User: My target is a Clostridium protein containing a type IV restriction endonuclease Mrr domain, and my binder is an antibody Fv.

Target: MNNLFHKSCFIGQKTEFYKMKLKKVSINEISDNITKSCWNYNIQYEMILKDSHTLLIDLIGKEKEILLKYHKKDIITKNDYEGFINYLENYEIERGIYITTGFFEKHIYDNLHKKVKKIDVKKFIKNQPNIDKLSFLQYLP

Starting design: VH: QVQLVQSGAEVKKPGASVKVSCKAFGYTFTDYFMHWVRQAPGQGLEWVGWIYPYTGKTRYAQKFQGRVTMTRDTSISTAYMELSRLRSDDTAVYYCARQDPGTSYAFGSWGQGTMVTVSS VL: DIQMTQSPSSVSASVGDRVTIACQASQYVSNEVNWYQQRPGKAPQLLIYAASRLQSGVPSRFSGSGSGTDFTLTINSLQPEDFATYYCQQTYLHPTTFGGGTKLEIK

Co-folded model of the target and the binder:
């Protein structure tokens, strides 16, 4: 019996379940997770924006600096992405990570001068072996 | 045990520059943000900016952008703040302060202050 | 920028009194407010961090409270060494900002 088709259906249902769970995780919980990890790895940070749907945080390591955005939104538009690029430019940061609990609008082109990882909800969940114990270690500088 | 020791008082004329030093003792200098805060006579505290000594990255208050330069020498655990095109309203005590890691990023250790007087 | 408004700007009190100093943020700052004491001619010293946590070596007569936008520093049983200027500071959002200060004077 080939289980590939069955596996795809199961993964789809798991993704919808985890999306619903992630919407219930507050930005404060996300912020606490990131800042506790920074303390453990001696990484300095500066919180630029924090509201009920958005965290924008500058992570300043010894080797590199990363601007991280965590955005609770179903669809990230080109305008949202351009806003993030503007922060990178204004703060003179070369590397960004844009994480969303949703998906990016199609045809958002990468910036040639900035290195931005786009992490949609599927990629984010795939990197989380336990949704009840989120980890941001892989995103730290 | 943590101690920040600043350079001595300076008297300057308008248009000149001043460079204040802050030598760190008792901790790993490169691991913590160093802030500069000033206080005009009889006035409150005004944030000037920070430097991260490991990388040399800086961030300045908008009011000082273009006139302030923060640097460091990691071999002697010393941070510097240079303020150019001095005006009489730059007369103040300038403090360095170390940012402590934690939920509030408080300034747990301060230098003794450096009086900079700008007079014609 | 987040404005931090302290009140009163000055207060006169006697040794043994209870004094409360208020600090109001122009927008939400969670609990990310620190309090400093500055004696005349001296650098500021950290008293309270994260709104309510006492810095090591600070006497227990000092306490802090608040969250969101409204914060207080309380000094119970005022001592002679407590006559100083007190500043709040928010560190929630860049740039960090200080309150205008509250001068505590002997009555």
């Amino acid at each position: 019996m080939n289980n590939l088709f069955h596996k795809s259906c199961f993964i789809g249902q798991k993704t919808e379940f985890y999306k619903m769970k992630l919407k219930k995780v507050s930005i404060n919980e996300i912020s606490d997770n990131i800042t506790k990890s920074c303390w453990n790895y001696n990484i300095q940070y500066e919180m630029i924006l924090k509201d009920s749907h958005t965290l924008l945080i500058d992570l300043i390591g010894k080797e590199k600096e990363i601007l991280l955005k965590y955005h609770k939104k179903d669809i990230i538009t080109k305008n949202d992405y351009e806003g993030f690029i503007n922060y990178l430019e204004n703060y003179e940061i070369e590397r960004g990570i844009y994480i969303t609990t949703g998906f990016f609008e199609k045809h958002i082109y990468d910036n040639l001068h900035k290195k931005v990882k786009k992490i949609d909800v599927k990629k984010f969940i795939k990197n989380q072996p336990n949704i009840d114990k989120l980890s941001f270690l892989q995103y730290l500088p | 045990q943590v101690q920040l020791v600043q350079s001595g008082a300076e008297v300057k004329k308008p248009g000149a520059s001043v460079k204040v030093s802050c030598k760190a003792f008792g901790y790993t200098f490169t691991d913590y943000f160093m802030h500069w805060v000033r206080q005009a006579p009889g006035q409150g505290l005004e944030w000037v900016g920070w430097i991260y000594p490991y990388t040399g990255k800086t961030r300045y208050a908008q009011k000082f952008q273009g006139r302030v330069t923060m640097t460091r020498d990691t071999s002697i655990s010393t941070a510097y703040m240079e303020l150019s095109r001095l005006r009489s309203d730059d007369t103040a005590v300038y403090y360095c302060a170390r940012q402590d890691p934690g939920t509030s990023y408080a300034f747990g250790s301060w230098g003794q202050g450096t009086m900079v007087t700008v007079s014609s | 920028d987040i404005q931090m408004t302290q009140s009163p700007s000055s207060v006169s009190a006697s040794v043994g009194d209870r004094v409360t100093i208020a600090c109001q943020a122009s927008q939400y700052v969670s609990n990310e407010v620190n309090w400093y004491q500055q004696r005349p001619g001296k650098a500021p010293q950290l008293l309270i961090y994260a709104a309510s946590r006492l810095q090591s070596g600070v006497p227990s007569r000092f306490s802090g409270s608040g969250s969101g936008t409204d914060f207080t520093l309380t000094i119970n049983s005022l001592q002679p060494e407590d006559f100083a200027t007190y500043y709040c500071q928010q560190t929630y959002l860049h740039p960090t900002t200080f309150g205008g200060g509250t001068k505590l004077e002997i009555k």

What is the site like?

Model: It spans strands carrying Q44, E46, D58, I60 and E65, a helix bearing D32, T35 and W39, and nearby loops. Unprefixed residues are the target's, H: and L: mark the binder's heavy and light chains, and numbering is sequential along each chain. All structures and outcomes here are computed, not measured.

User: Keep or toss H:F33->D, binding-wise?

Model: H:F33, in CDR-H1, rests against Q44 and I60. Toss; predicted binding worsens. Aspartate touches only Q44, and H:Q99 loses its hydrogen bond to that residue. A charge probably sits poorly beside the hydrophobic I60.

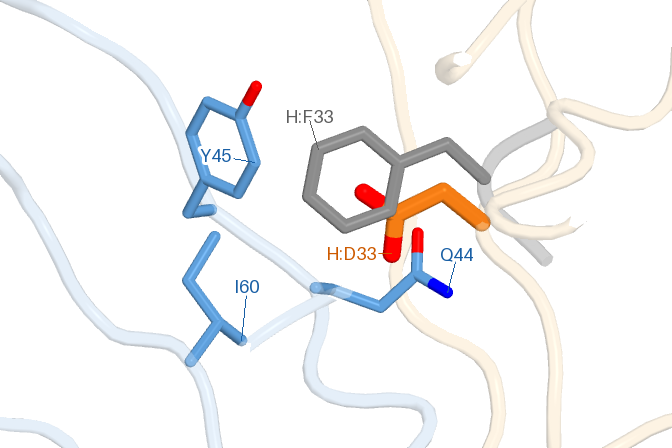
H:F33->D near Q44 and I60, with the old side chain gray, the new one orange and target residues blue. Dashes in these pictures mark polar contacts in a single prediction; some don't hold up in repeat predictions, and the text doesn't count them.

User: True or false: the H:Y52->L candidate binds less tightly than the running best.

Model: H:Y52, in CDR-H2, also contacts Q44 and I60. False; modelled binding is roughly equal. Leucine touches K62 instead. H:W50 and H:K57 each lose a hydrogen bond while H:D31 gains one and other packing appears, so the changes may cancel.

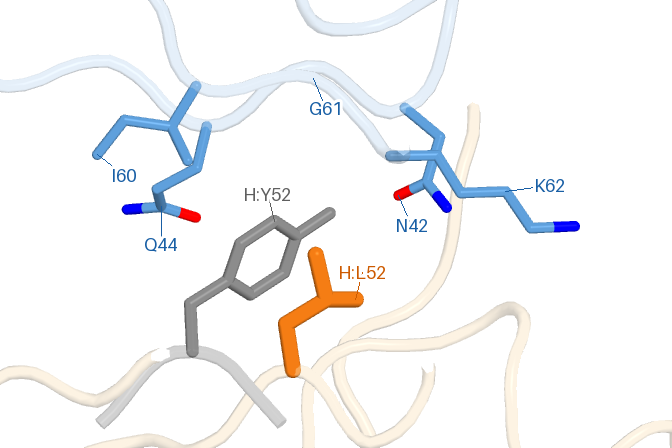
H:Y52->L near Q44, I60 and K62.

User: Is binding worse or better with H:R59->K?

Model: H:R59, in CDR-H2, forms salt bridges with E46 and D58 and leans on Y91. Neither; predicted binding is about unchanged. The pose shifts and lysine bridges only to E46, suggesting that a positive charge here is enough.

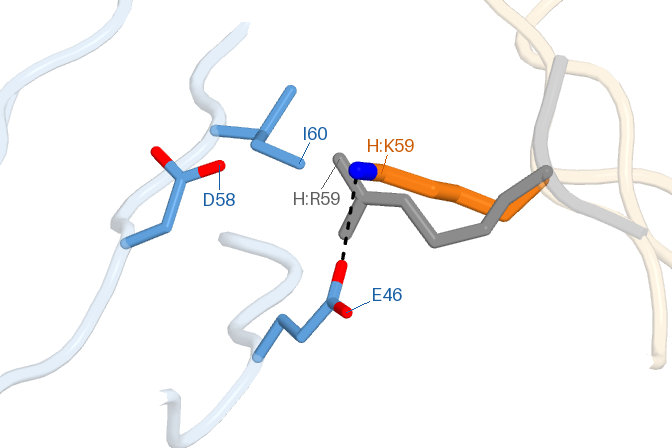
H:R59->K near E46 and D58, with the old binder laid onto the new pose.

User: What's the binding outcome of H:F33->G?

Model: This removes the ring lying against Q44 and I60. No meaningful shift is predicted. Glycine only grazes Q44, while new contacts from H:D31 to N42 and H:T55 to K62 may compensate. The ring seems dispensable, which points to charge as aspartate's problem.

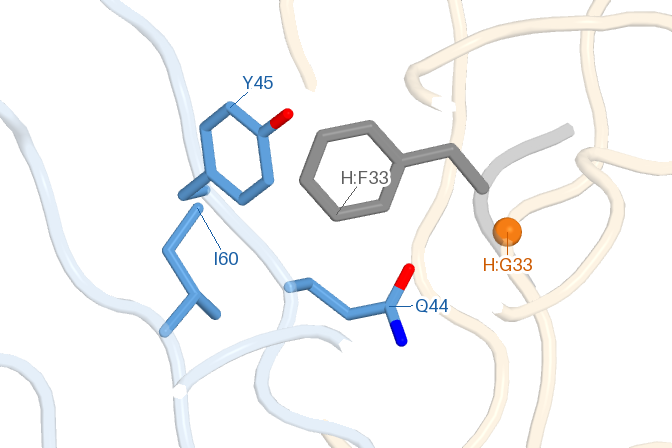
H:F33->G near Q44 and I60.

User: How's binding affected by H:F33->Y?

Model: This adds a hydroxyl to the same ring beside Q44 and I60. It isn't, really, in the predictions. Tyrosine keeps the Q44 contact and hydrogen-bonds to the I60 backbone, perhaps offset by H:Y52 losing touch with I60. The starting design remains the running best.

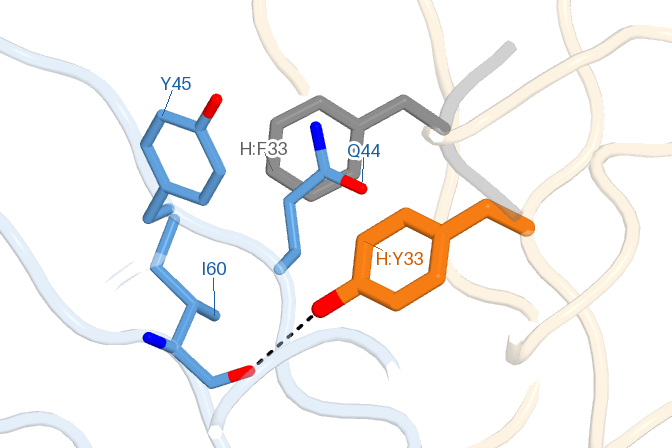
H:F33->Y near Q44 and I60.

User: Is H:Y52->D harmful or helpful to the complex?

Model: The tyrosine sits against Q44 and I60. Helpful, by a large predicted margin, so this becomes the running best. Aspartate makes no steady target contact. Elsewhere, H:S104 meets W39 and H:Y105 hydrogen-bonds to Q44, while H:D31 and H:Y54 let go of K62. The loops may settle differently, but the contacts don't explain so large a gain, and leucine shows that losing tyrosine is not sufficient.

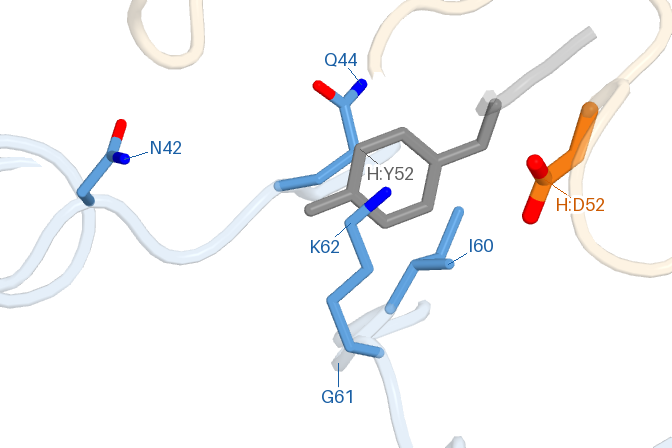
H:Y52->D near Q44, I60 and K62.

User: H:W50->D: keep or toss?

Model: H:W50, in CDR-H2, hydrogen-bonds to E46 and lies against I60. Toss; computed binding worsens. The binder adopts a different pose, with aspartate merely brushing N28. Replacing a bulky hydrogen-bond donor with an acid probably repels E46 and uncovers I60.

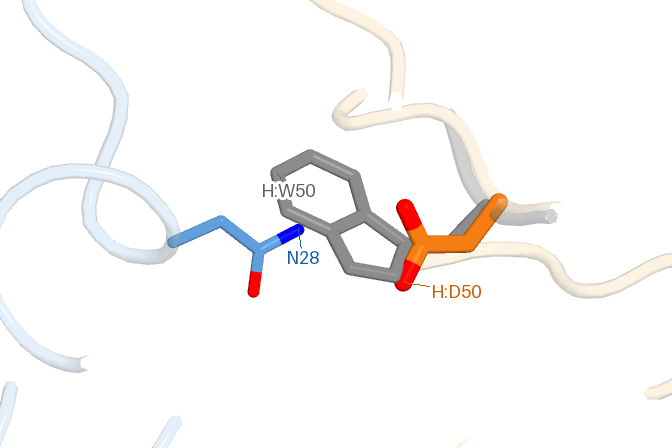
H:W50->D near N28, with the old binder laid onto the new pose.

User: True or false: the L:S30->D candidate binds less tightly than the running best.

Model: L:S30, in CDR-L1, hydrogen-bonds to D32. True; it is predicted to bind far less tightly. No reliable pose emerges, so its contacts are unknown, but repulsion from D32 is a likely cause.

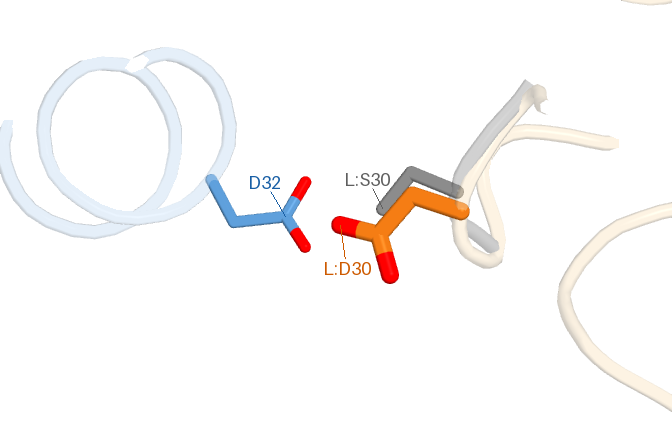
L:S30->D near D32, with the candidate laid onto the earlier design's pose.

User: Is binding worse or better with H:K57->L?

Model: H:K57, in CDR-H2, forms a salt bridge with E65 and hydrogen-bonds to the backbone of Y91 and E92. Far worse, as modelled. Leucine touches I60 instead, and H:Y105 loses its bond to Q44. Hydrophobic contact apparently cannot replace the charged amine's interactions.

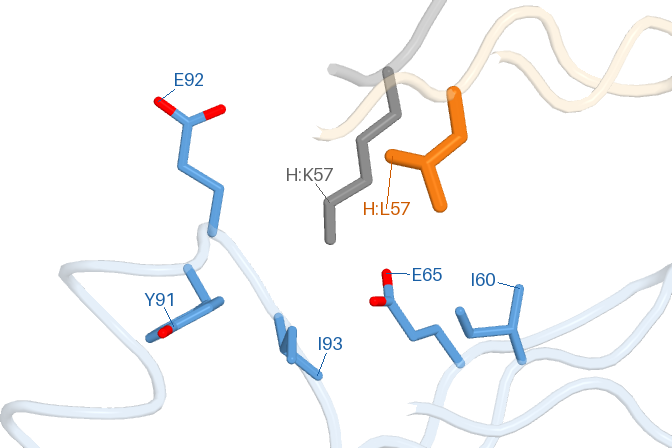
H:K57->L near I60, E65, Y91 and E92.

User: What's the binding outcome of L:T91->I?

Model: L:T91, in CDR-L3, has no lasting contact with the target. A predicted improvement, so the mutation joins H:Y52->D in the running best. Isoleucine makes no steady contact either. H:D31 and H:Y54 regain K62, and H:Y54 hydrogen-bonds to E63, although H:Y105 loses its Q44 bond. The effect is presumably indirect, perhaps through packing within the antibody.

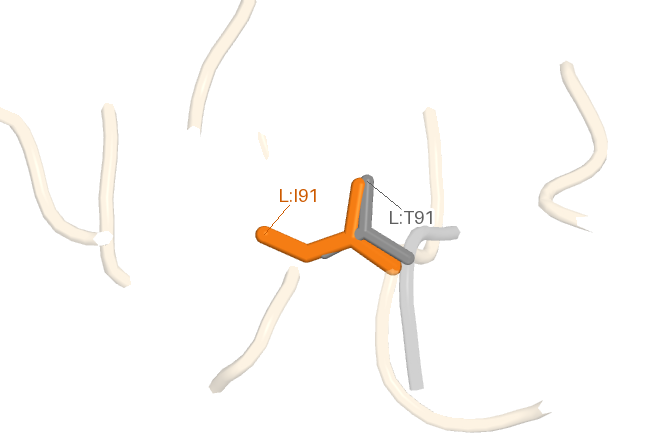
L:T91->I, with no target residue close enough to be drawn.

User: How's binding affected by H:R59->I?

Model: The arginine pairs with E46 and D58 and touches Y91. Negatively: predicted binding falls sharply, and the binder cannot be placed with confidence. Since lysine is tolerated in the starting design, the lost positive charge is the likely reason.

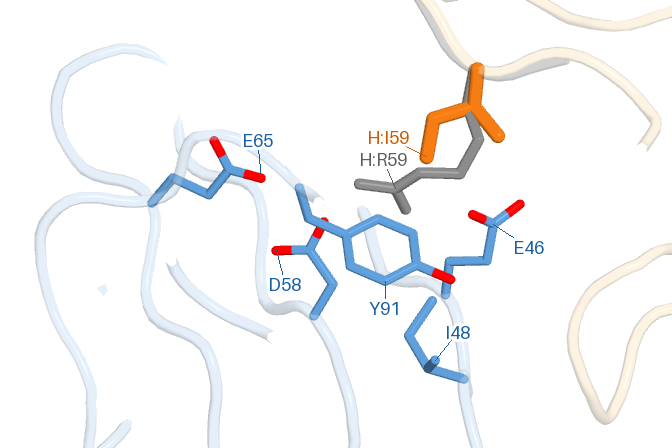
H:R59->I near E46, D58 and Y91, with the candidate laid onto the earlier design's pose.

User: Is H:Y105->F harmful or helpful?

Model: H:Y105, in CDR-H3, nestles among W39, I43, Q44 and Y45 and hydrogen-bonds to the backbone of C38 and I43. Helpful, the predictions say, and it is carried into the running best. Phenylalanine gives up those bonds but keeps the packing and adds N42. H:P101 also reaches N42, and L:N31 reaches W39. The ring may seat better without a hydroxyl to accommodate.

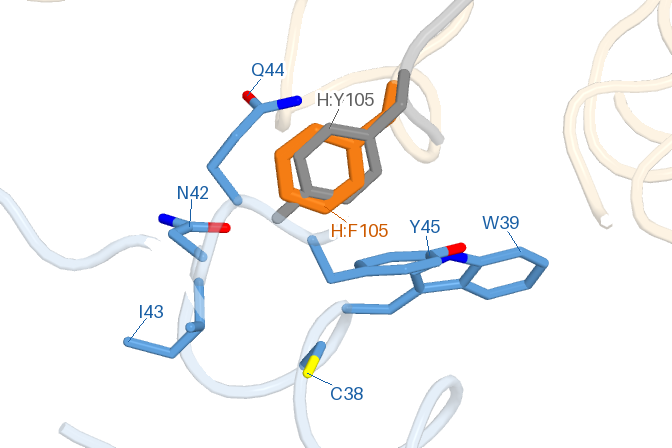
H:Y105->F among C38, W39, N42, I43, Q44 and Y45.

User: Keep or toss H:K57->Y?

Model: The lysine holds E65 and the Y91 backbone. Toss; expected binding is far worse, with no trustworthy pose. As with leucine, removing the charge facing E65 is probably responsible, and the ring's bulk may add to the cost.

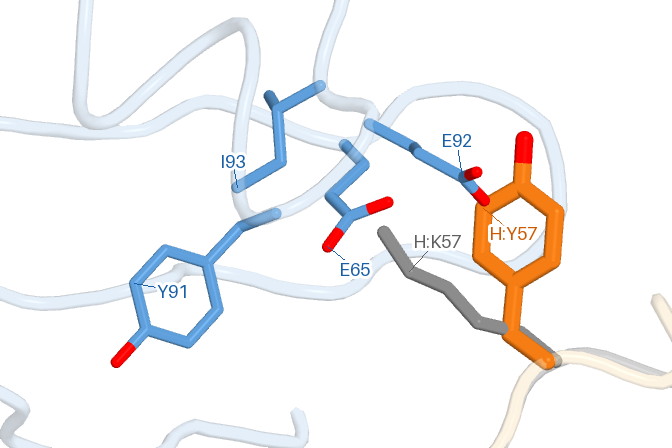
H:K57->Y near E65 and Y91, with the candidate laid onto the earlier design's pose.

User: True or false: the L:E32->A candidate binds less tightly than the running best.

Model: L:E32, in CDR-L1, hydrogen-bonds to T35 and Y45 and rests on W39. False; computed binding is roughly equal. Alanine loses both bonds and just skims W39, while L:Y92 gains contact with M47. Those bonds may only repay the cost of taking glutamate out of water.

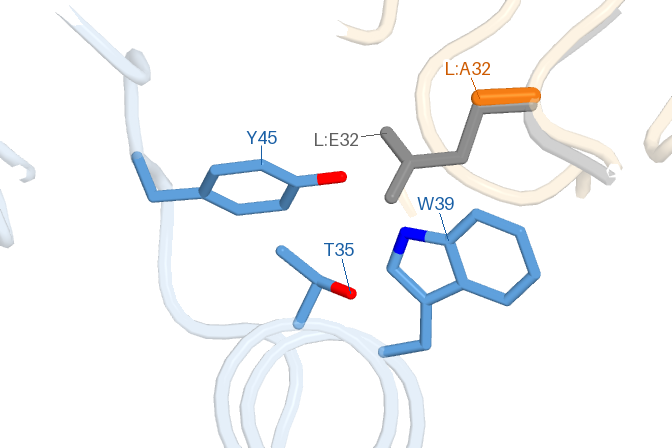
L:E32->A near T35, W39 and Y45.

User: Is binding worse or better with L:E32->Q?

Model: This replaces the same glutamate contacting T35, Y45 and W39. Neither; predicted binding holds level, and the running best keeps glutamate. Glutamine preserves those contacts, so the charge appears unnecessary.

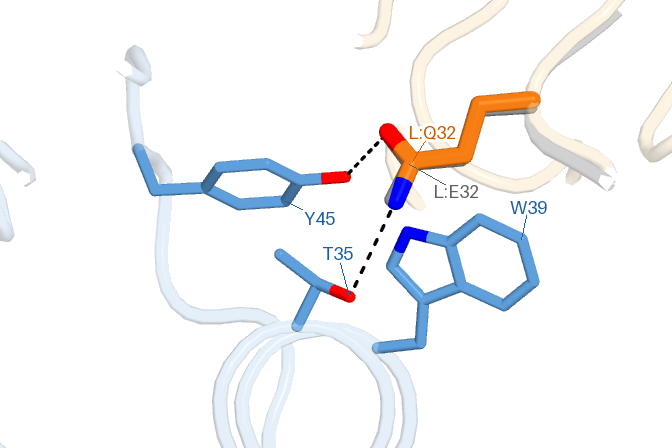
L:E32->Q near T35, W39 and Y45.

User: Which design is best overall?

Model: The one combining H:Y52->D, L:T91->I and H:Y105->F. It is predicted to bind far better than the start, with a confidently modelled interface.

Final design: VH: QVQLVQSGAEVKKPGASVKVSCKAFGYTFTDYFMHWVRQAPGQGLEWVGWIDPYTGKTRYAQKFQGRVTMTRDTSISTAYMELSRLRSDDTAVYYCARQDPGTSFAFGSWGQGTMVTVSS VL: DIQMTQSPSSVSASVGDRVTIACQASQYVSNEVNWYQQRPGKAPQLLIYAASRLQSGVPSRFSGSGSGTDFTLTINSLQPEDFATYYCQQIYLHPTTFGGGTKLEIK

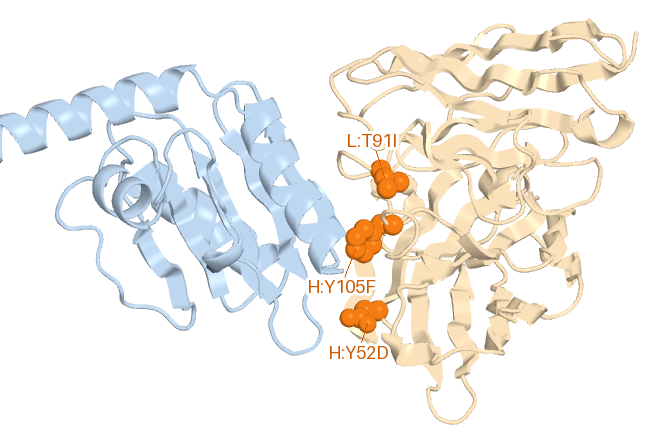
The whole final complex, with the target pale blue, the binder pale orange and side chains that differ from the start as orange spheres.

User: What does this target want from a binder?

Model: The predictions favor positive charges facing its acidic strands: lysine at H:57 for E65, and arginine or lysine at H:59 for the E46 and D58 patch. They also favor neutral hydrogen-bond donors beside acids, with H:W50 at E46 and L:S30 at D32, and phenylalanine over tyrosine at H:105, against W39 and the stretch from N42 to Y45.

Aspartate at H:52 and isoleucine at L:91 appear to help indirectly. H:33 accepts phenylalanine, tyrosine or glycine, and L:32 accepts glutamate, glutamine or alanine. The predictions argue against aspartate at H:33, H:50 or L:30, and against giving up the positive charge at H:57 or H:59.